# Antibody variants against translation initiation factor IF-1

The target was translation initiation factor IF-1, with this sequence: MNAFTAEGTVTDCLRSATFRVELTNGHTVLAHLSGRVRKNYIKVMLGDRVQVELSPYDLTKGRITYRFRT

The starting antibody Fv, numbered sequentially along each chain, was: VH: EVQLVESGGGLVQPGGSLRLSCAASGFTVKDYLMNWVRQAPGKGLEWVGQIKPKWLSSTTHYAESVKGRFTISRDDSKNSLYLQMNSLKTEDTAVYYCARHAQDYDYDYYYWGQGTTVTVSS VL: DIVMTQTPLSLSVTPGQPASISCKSSQSVDDDGVFTFLNWVLQKPGQSPQRLIYEASTRDSGVPDRFSGSGSGTDFTLKISRVEAEDVGVYYCMQLYEPITFGQGTKLEIK

Computed backbone of the complex, before any changes:
Amino acid sequence: MNAFTAEGTVTDCLRSATFRVELTNGHTVLAHLSGRVRKNYIKVMLGDRVQVELSPYDLTKGRITYRFRT
Amino acid sequence: EVQLVESGGGLVQPGGSLRLSCAASGFTVKDYLMNWVRQAPGKGLEWVGQIKPKWLSSTTHYAESVKGRFTISRDDSKNSLYLQMNSLKTEDTAVYYCARHAQDYDYDYYYWGQGTTVTVSS
Amino acid sequence: DIVMTQTPLSLSVTPGQPASISCKSSQSVDDDGVFTFLNWVLQKPGQSPQRLIYEASTRDSGVPDRFSGSGSGTDFTLKISRVEAEDVGVYYCMQLYEPITFGQGTKLEIK
């Protein structure tokens, strides 16, 4: 697992396949789908638990790398 | 209310050392990405370096112009950020700011301190 | 290092008139074509810098809507639709990749 990885819950689905994600620490980030998630046609929806790789340059931004299954 | 207050500036000779402090209030400094930025007299802004939050292992990163001479540290018990400056040169003369990056997309601002002045002169 | 080039470096504007500042980066400051790691910062006379615009076009809270940012990739613009006396200062573009770099600054004055 990458050292910049966090878990969260999708709290809003925005335009252009971007998402508002509330991390387990309570902070909100804006995230887009990673190339791997897009290539595998994984659909991310409101309420999904996701793994987010945070940008080391702007911790309010990230990319969704995994959608957890219940 | 978020506040950042720098201190420790002063006059120092070339080759000397100085430690700057940034006292933070209204937030927990170890949770944030923190920067030092400087501004030489009459010049623009120049990034000096950064410390990552503790959950990103508090790694430090520096501009090439200061690498090996400056060290950023954090004291969590004092909620304070430090810049240790060694082997000072006249080109290090500047106002030094500490700055906090936003960490929450919806509710965070980017904050700057008031700055502290370092003069490196014979 | 990503070089940020601002034009003009100085701008003298009659109150109520528009102003436009260009910032060009030596390489893209986009992240995967989705996010843009570009901020605009204002330093008013005798004050610390303050963020105005983040992600190229999003105004910070409390920033008047006469300020607008645009652009992506390597070419960015800050516009002030009607300059007011309180707008004087030096405007910097700032990119967030490491090492973080600023444009040279654009000094805005009232004439």

Every structure and binding outcome here came from prediction, and none was measured.

## Step 1: Light-chain I100P

Light-chain Ile100, in CDR-L3, had no stable contact with the target. Adding I100P was predicted to tighten binding.

The proline packed against target Tyr57, as did heavy-chain His61. Heavy-chain His101 also reached target Asp58, and light-chain Asp32 formed a salt bridge with target Arg63. Proline stiffens a backbone and stacks well on aromatic rings, so it may have both shaped the loop and seated the tyrosine. This variant became the parent sequence.

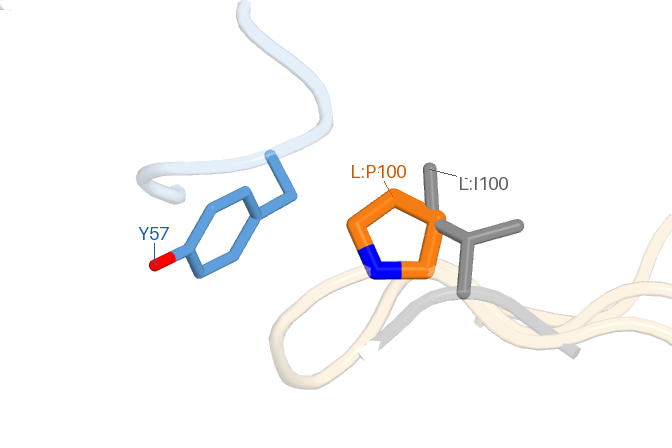
Light-chain I100P beside target Tyr57, with the old side chain in gray, the new one in orange and the target residue in blue. Only one of the repeated predictions is pictured each time, with dashes for its possible hydrogen bonds; a bond that most other predictions lack is treated as absent in the text.

## Step 2: Light-chain P99W

The neighboring light-chain Pro99 also rested on target Tyr57. The binder bearing P99W was predicted to engage the target far less tightly than the parent sequence, and was dropped.

Tryptophan still touched that tyrosine, but heavy-chain Gln50 lost it, and heavy-chain Trp55 left target Leu23 and His27. The bulkier ring probably disturbed the fit of the heavy chain.

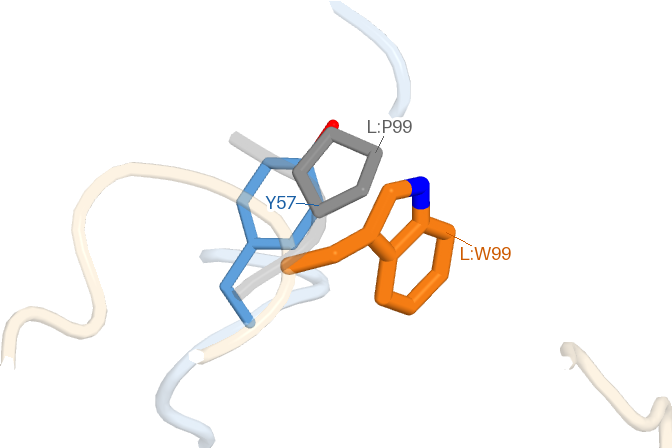
Light-chain P99W beside target Tyr57.

## Step 3: Light-chain L96G and Y97F

In CDR-L3, light-chain Leu96 packed against target Asp58, while light-chain Tyr97 only grazed target Tyr57. With L96G and Y97F, computed binding weakened, and the parent sequence stayed.

The glycine merely brushed target Ser55 and Tyr57, the phenylalanine remained marginal, and the salt bridge to target Arg63 disappeared. Glycine may have left a gap and loosened the loop, although the mutations were not separated.

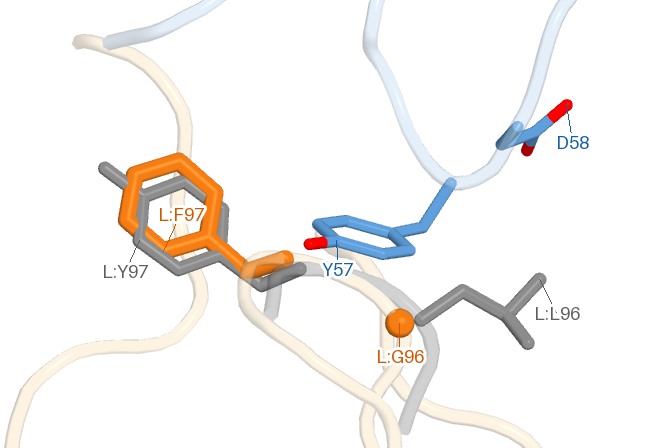
Light-chain L96G and Y97F with target Tyr57 and Asp58.

## Step 4: Heavy-chain L33E, light-chain D32E and Y97M

Heavy-chain Leu33, in CDR-H1, lay against target Leu59. Light-chain Asp32, in CDR-L1, met target His32 and Arg63, and light-chain Tyr97 skimmed target Tyr57. In silico, the triple variant's affinity declined relative to the parent sequence, which was kept.

Heavy-chain Glu33 scarcely reached target Leu59. Light-chain Glu32 kept the salt bridge but lost target His32, while the methionine packed against target Tyr57. Putting a charge beside a hydrophobic target residue was a plausible, unisolated cause.

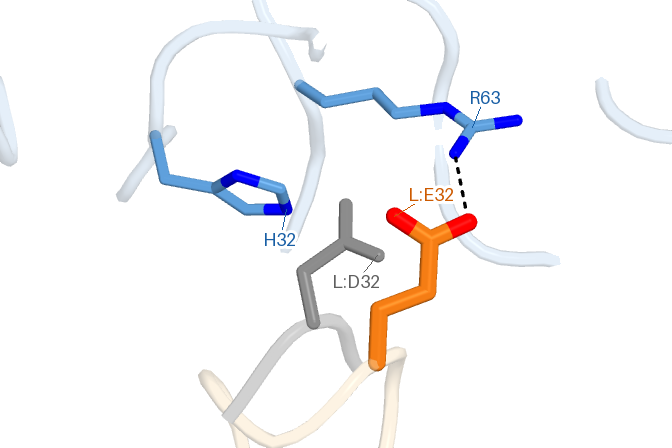
Light-chain D32E with target His32 and Arg63.

## Step 5: Heavy-chain Q103L

Heavy-chain Gln103, in CDR-H3, touched and hydrogen-bonded to target His27. Checked in silico, Q103L looked like a wash and was not retained.

Leucine gave up the hydrogen bond but packed against target His27 and Leu59. Added nonpolar contact may have offset the polar loss.

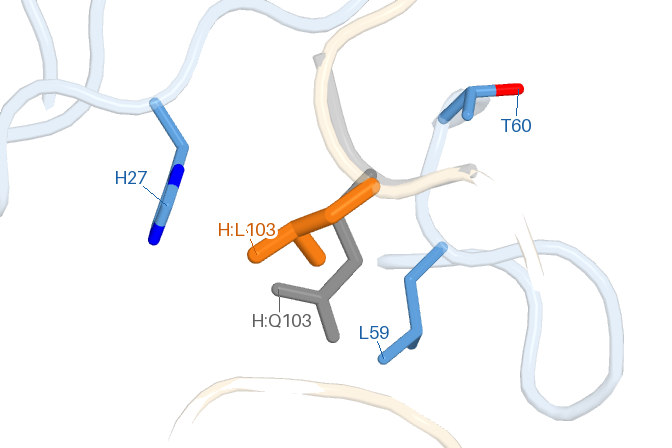
Heavy-chain Q103L with target His27, Leu59 and Thr60.

## Step 6: Heavy-chain W55S and Y105G, light-chain D32E

Heavy-chain Trp55, in CDR-H2, covered target Leu23, His27 and Leu54. Heavy-chain Tyr105, in CDR-H3, paired its backbone with that of target Thr28 and lay across target Val29, Leu30, Thr60 and Lys61. Light-chain Asp32 met target His32 and Arg63. Adding the three mutations was predicted to make little difference, so the parent sequence stayed.

The serine hydrogen-bonded to target Asn25, and the glutamate to the backbone of target Gly35. Glycine preserved the backbone pairing, which needs no side chain. Either both aromatic rings were dispensable or the new polar contacts compensated.

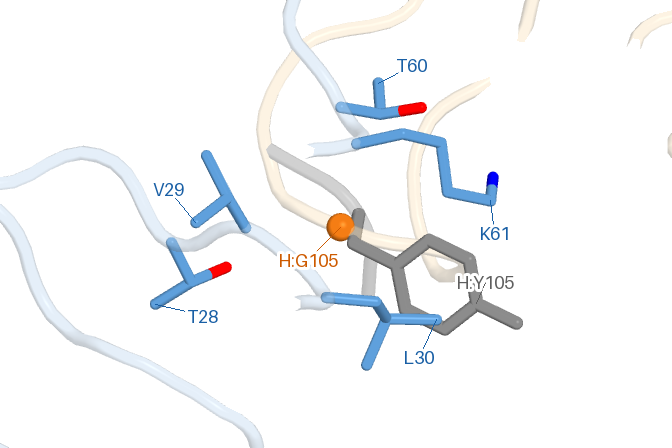
Heavy-chain Y105G with target Thr28, Val29, Leu30, Thr60 and Lys61.

## Step 7: Heavy-chain D106G

Heavy-chain Asp106, in CDR-H3, formed a salt bridge with target Arg20. The binder bearing D106G was modelled to engage about as tightly as the parent sequence, which remained in place.

Glycine made no lasting target contact. The bridge apparently contributed little, perhaps because water competes well for exposed charges.

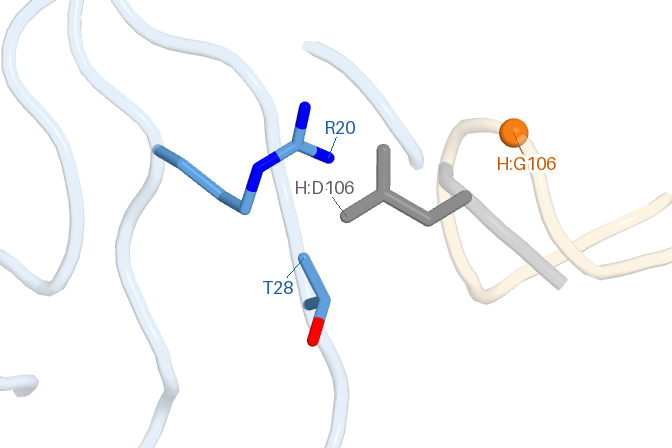
Heavy-chain D106G with target Arg20 and Thr28.

## Step 8: Heavy-chain W55Y and A102N

Heavy-chain Trp55 spanned target Leu23, His27 and Leu54, while heavy-chain Ala102 just reached target Thr60. For W55Y with A102N, computed binding was essentially unchanged, and neither was kept.

The tyrosine retained only target His27, and the asparagine stayed peripheral. This again suggested that the full tryptophan surface was unnecessary.

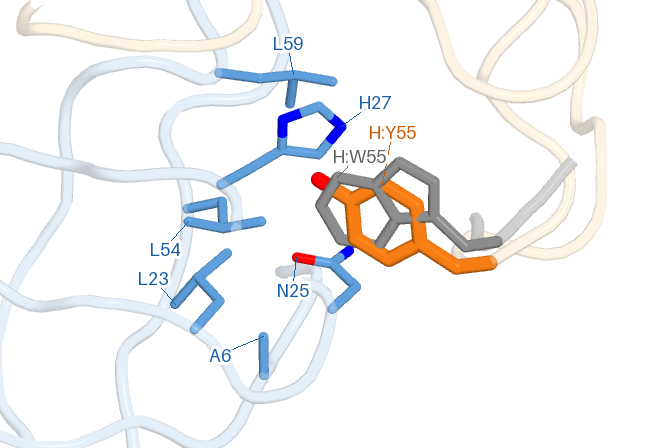
Heavy-chain W55Y with target Leu23, Asn25, His27 and Leu54 among the residues drawn.

## Step 9: Heavy-chain D31I and H101F, light-chain E55A

Heavy-chain Asp31 grazed target His27, heavy-chain His101 packed against target Asp58, and light-chain Glu55, in CDR-L2, formed a salt bridge with target Lys61. In silico, this variant's affinity fell far below that of the parent sequence, and it was discarded.

No reliable binding geometry emerged, so new contacts could not be read. Nonpolar replacements may have deprived target Asp58 and Lys61 of polar partners, but no single mutation could be blamed.

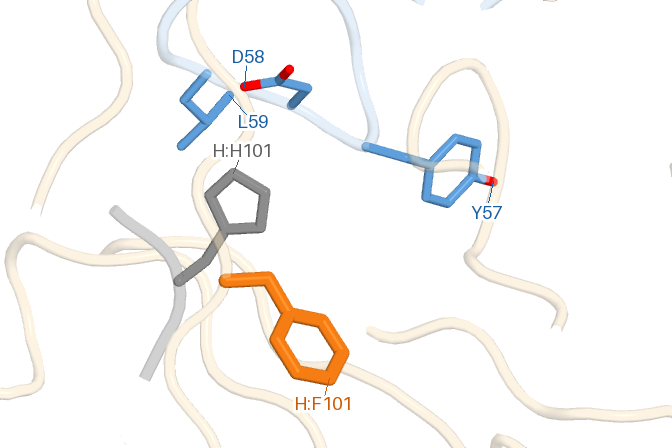
Heavy-chain H101F laid onto the parent sequence's pose, with target Tyr57, Asp58 and Leu59.

## Step 10: Heavy-chain W55Q and D106E, light-chain F35S

Heavy-chain Trp55 touched target Leu23, His27 and Leu54, and heavy-chain Asp106 paired with target Arg20. Light-chain Phe35, in CDR-L1, nestled among target Thr18, Leu30, Ala31, His32 and Lys61. Checked computationally, the combination looked like a major downgrade and was set aside.

The complex could not be placed with confidence. Both heavy-chain positions had tolerated other substitutions, making the likeliest cause F35S, which swapped a broad nonpolar ring for a small polar group.

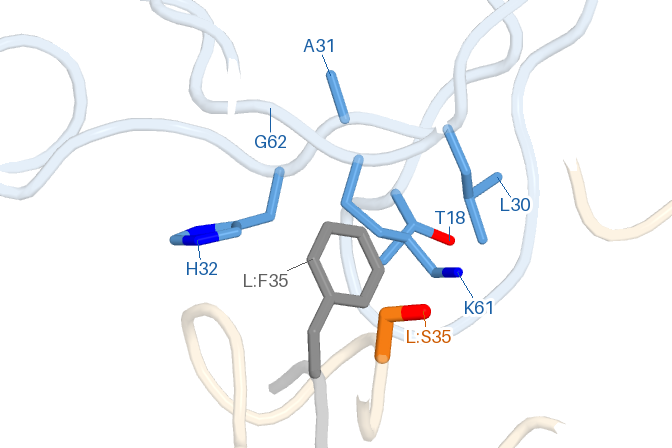
Light-chain F35S laid onto the parent sequence's pose, with target Thr18, Leu30, Ala31, His32, Lys61 and Gly62.

## Step 11: Heavy-chain L56Y and D104N

Heavy-chain Leu56, in CDR-H2, packed against target Phe4 and Leu59. Heavy-chain Asp104 hydrogen-bonded to target His27 and the backbone of target Thr28. Adding L56Y and D104N left predicted binding about the same, and the parent sequence stood.

The tyrosine kept leucine's partners, added target Leu54 and hydrogen-bonded to the backbone of target Phe4. The asparagine held target Thr28 but released target His27. Gains and losses may have cancelled.

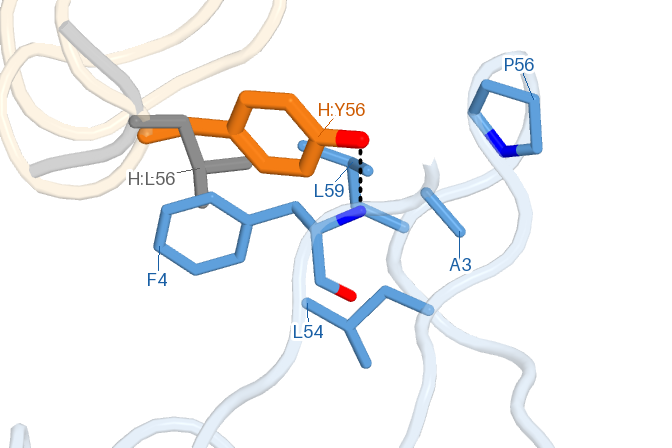
Heavy-chain L56Y with target Ala3, Phe4, Leu54, Pro56 and Leu59.

## Step 12: Heavy-chain D106N, light-chain F37V

Heavy-chain Asp106 paired with target Arg20, while light-chain Phe37, in CDR-L1, pressed against target Ser55, Asp58 and Lys61. The binder bearing both mutations was predicted to engage far less tightly than the parent sequence, and was dropped.

Its position on the target was uncertain. Since removing the aspartate alone had been tolerated, suspicion fell on F37V: valine was probably too short to fill the ring's space.

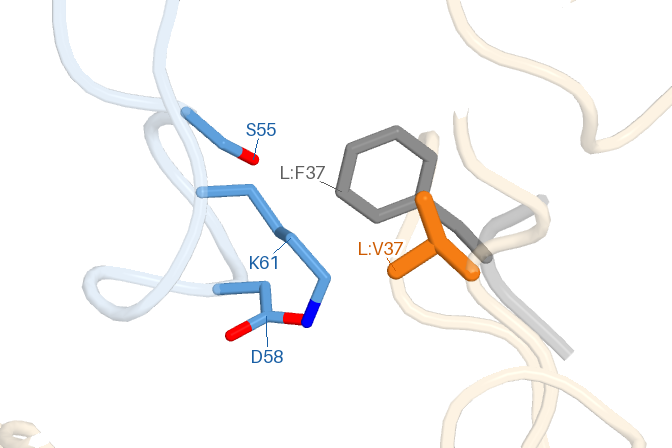
Light-chain F37V with target Ser55, Asp58 and Lys61.

## Step 13: Light-chain D32E and L96E

Light-chain Asp32 touched target His32 and bridged to target Arg63, and light-chain Leu96 rested on target Asp58. With D32E and L96E, computed binding improved, and both entered the parent sequence.

Light-chain Glu32 packed against target His32, Ser34 and Arg63 and hydrogen-bonded to the backbone of target Gly35. Light-chain Glu96 sat near target Asp58, a normally repulsive pairing, while heavy-chain Leu33 and Trp47 gained contact with target Tyr57. Glutamate's longer reach or the wider repacking may have helped. However, D32E had also appeared in steps 4 and 6 without a gain, so it could not take sole credit.

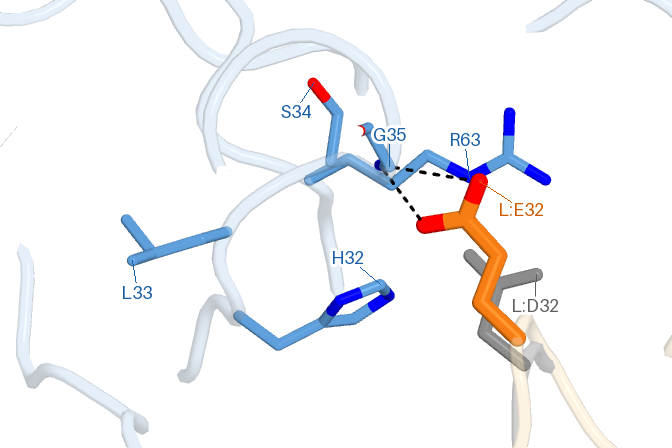
Light-chain D32E with target His32, Leu33, Ser34, Gly35 and Arg63.

## Step 14: Heavy-chain L33I and W55H

Heavy-chain Leu33 now touched target Tyr57 and Leu59, and heavy-chain Trp55 covered target Leu23, Asn25, His27 and Leu54. In silico, affinity with L33I and W55H declined sharply relative to the parent sequence, which was kept.

There was no trustworthy pose to inspect. Given the earlier tolerance at heavy-chain position 55, isoleucine's branching near the backbone may have spoiled a close fit, although the histidine could also have been responsible.

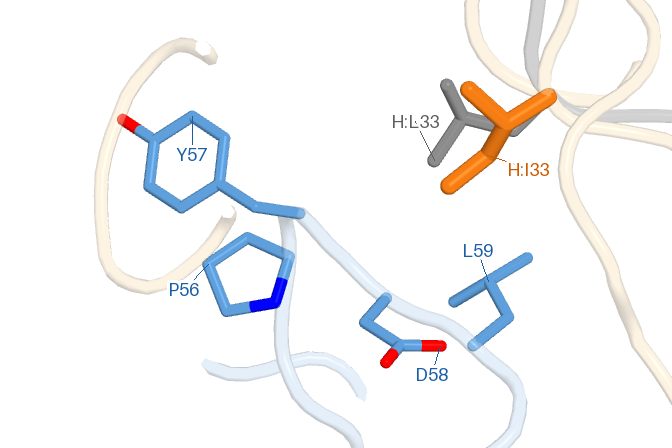
Heavy-chain L33I with target Pro56, Tyr57, Asp58 and Leu59.

## Step 15: Light-chain E32D, F35R and E55Y

Light-chain Glu32 contacted target His32, Ser34, Gly35 and Arg63. Light-chain Phe35 covered the patch around target Leu30, and light-chain Glu55 paired with target Lys61. Checked in silico, the three mutations looked like a large downgrade and were not carried forward.

No dependable complex was obtained. Arginine plausibly suited neither the nonpolar patch nor the nearby target lysine, consistent with step 10, but the other mutations may have contributed.

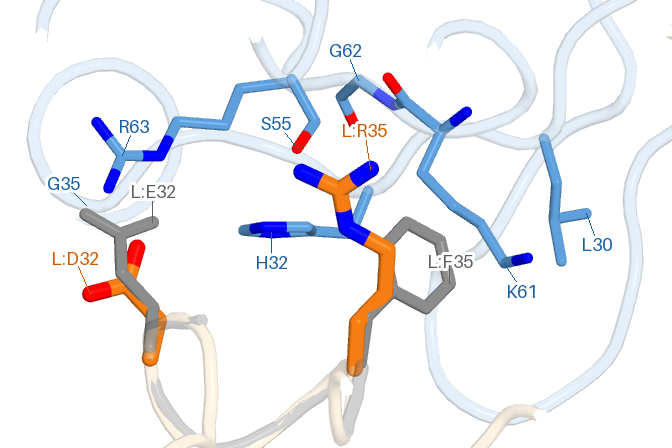
Light-chain F35R and E32D laid onto the parent sequence's pose, with target Leu30, His32, Gly35, Ser55, Lys61, Gly62 and Arg63.

## Step 16: Heavy-chain K52L and Y105K, light-chain E55Q

Heavy-chain Lys52, in CDR-H2, touched target Phe4 and Pro56 and hydrogen-bonded to the latter's backbone. Heavy-chain Tyr105 lay on target Val29, Leu30 and Thr60, and light-chain Glu55 bridged to target Lys61. Adding these mutations was predicted to tighten binding, and all three were kept.

The leucine packed against target Phe4, while heavy-chain Gln50 took over the backbone hydrogen bond. The glutamine touched target Lys61 without a salt bridge. The new lysine lay against target Thr28 and, despite their like charges, Arg20, which lost its bridge to heavy-chain Asp106. Leucine may have suited its aromatic neighbor better, but the contacts did not clearly explain the gain.

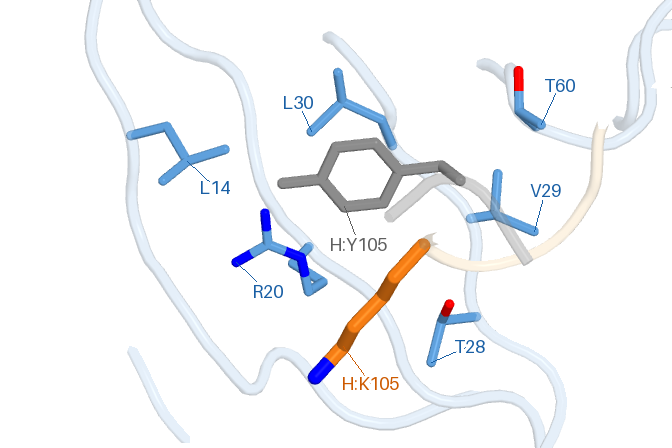
Heavy-chain Y105K with target Leu14, Arg20, Thr28, Val29, Leu30 and Thr60.

## What the predictions favored

The best design came from step 16 and was predicted to bind far better than the start. It carried heavy-chain K52L and Y105K with light-chain D32E, E55Q, L96E and I100P.

Its sequence was: VH: EVQLVESGGGLVQPGGSLRLSCAASGFTVKDYLMNWVRQAPGKGLEWVGQILPKWLSSTTHYAESVKGRFTISRDDSKNSLYLQMNSLKTEDTAVYYCARHAQDKDYDYYYWGQGTTVTVSS VL: DIVMTQTPLSLSVTPGQPASISCKSSQSVDDEGVFTFLNWVLQKPGQSPQRLIYQASTRDSGVPDRFSGSGSGTDFTLKISRVEAEDVGVYYCMQEYEPPTFGQGTKLEIK

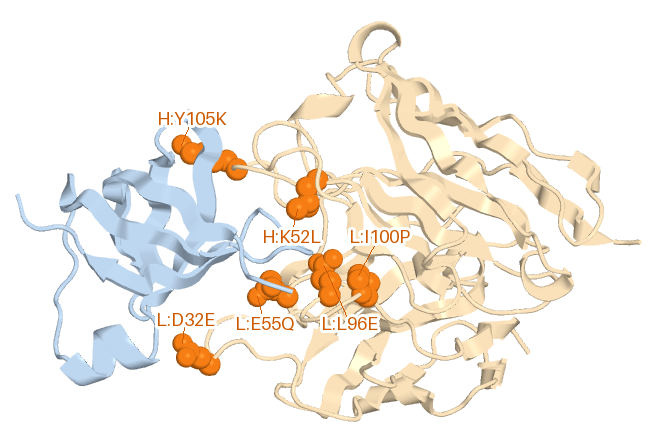
The whole final complex, with the target in pale blue, the binder in pale orange and side chains that differ from the start as orange spheres.

The predictions favored a close fit around the target loop from Ser55 to Thr60. Compact prolines at light-chain positions 99 and 100 suited target Tyr57, and I100P was the only gain traced to a single mutation. The better designs kept heavy-chain Leu33 against target Leu59, and heavy-chain His101 and light-chain Phe37 against target Asp58. They also kept the aromatic light-chain Phe35 on the strand patch around target Leu30 and His32.

Glutamates at light-chain positions 32 and 96 were favored as a pair, and the mutations of step 16 as a group. Heavy-chain positions 55, 103, 105 and 106 accepted quite different side chains in at least some variants, and the salt bridges to target Arg20 and Lys61 appeared dispensable.

The predictions disfavored tryptophan at light-chain position 99. On the less direct evidence of combined mutations, they also argued against shrinking light-chain Phe35 or Phe37, charging the former, replacing heavy-chain Leu33, putting glycine at light-chain position 96, and stripping polar partners from target Asp58 and Lys61 together.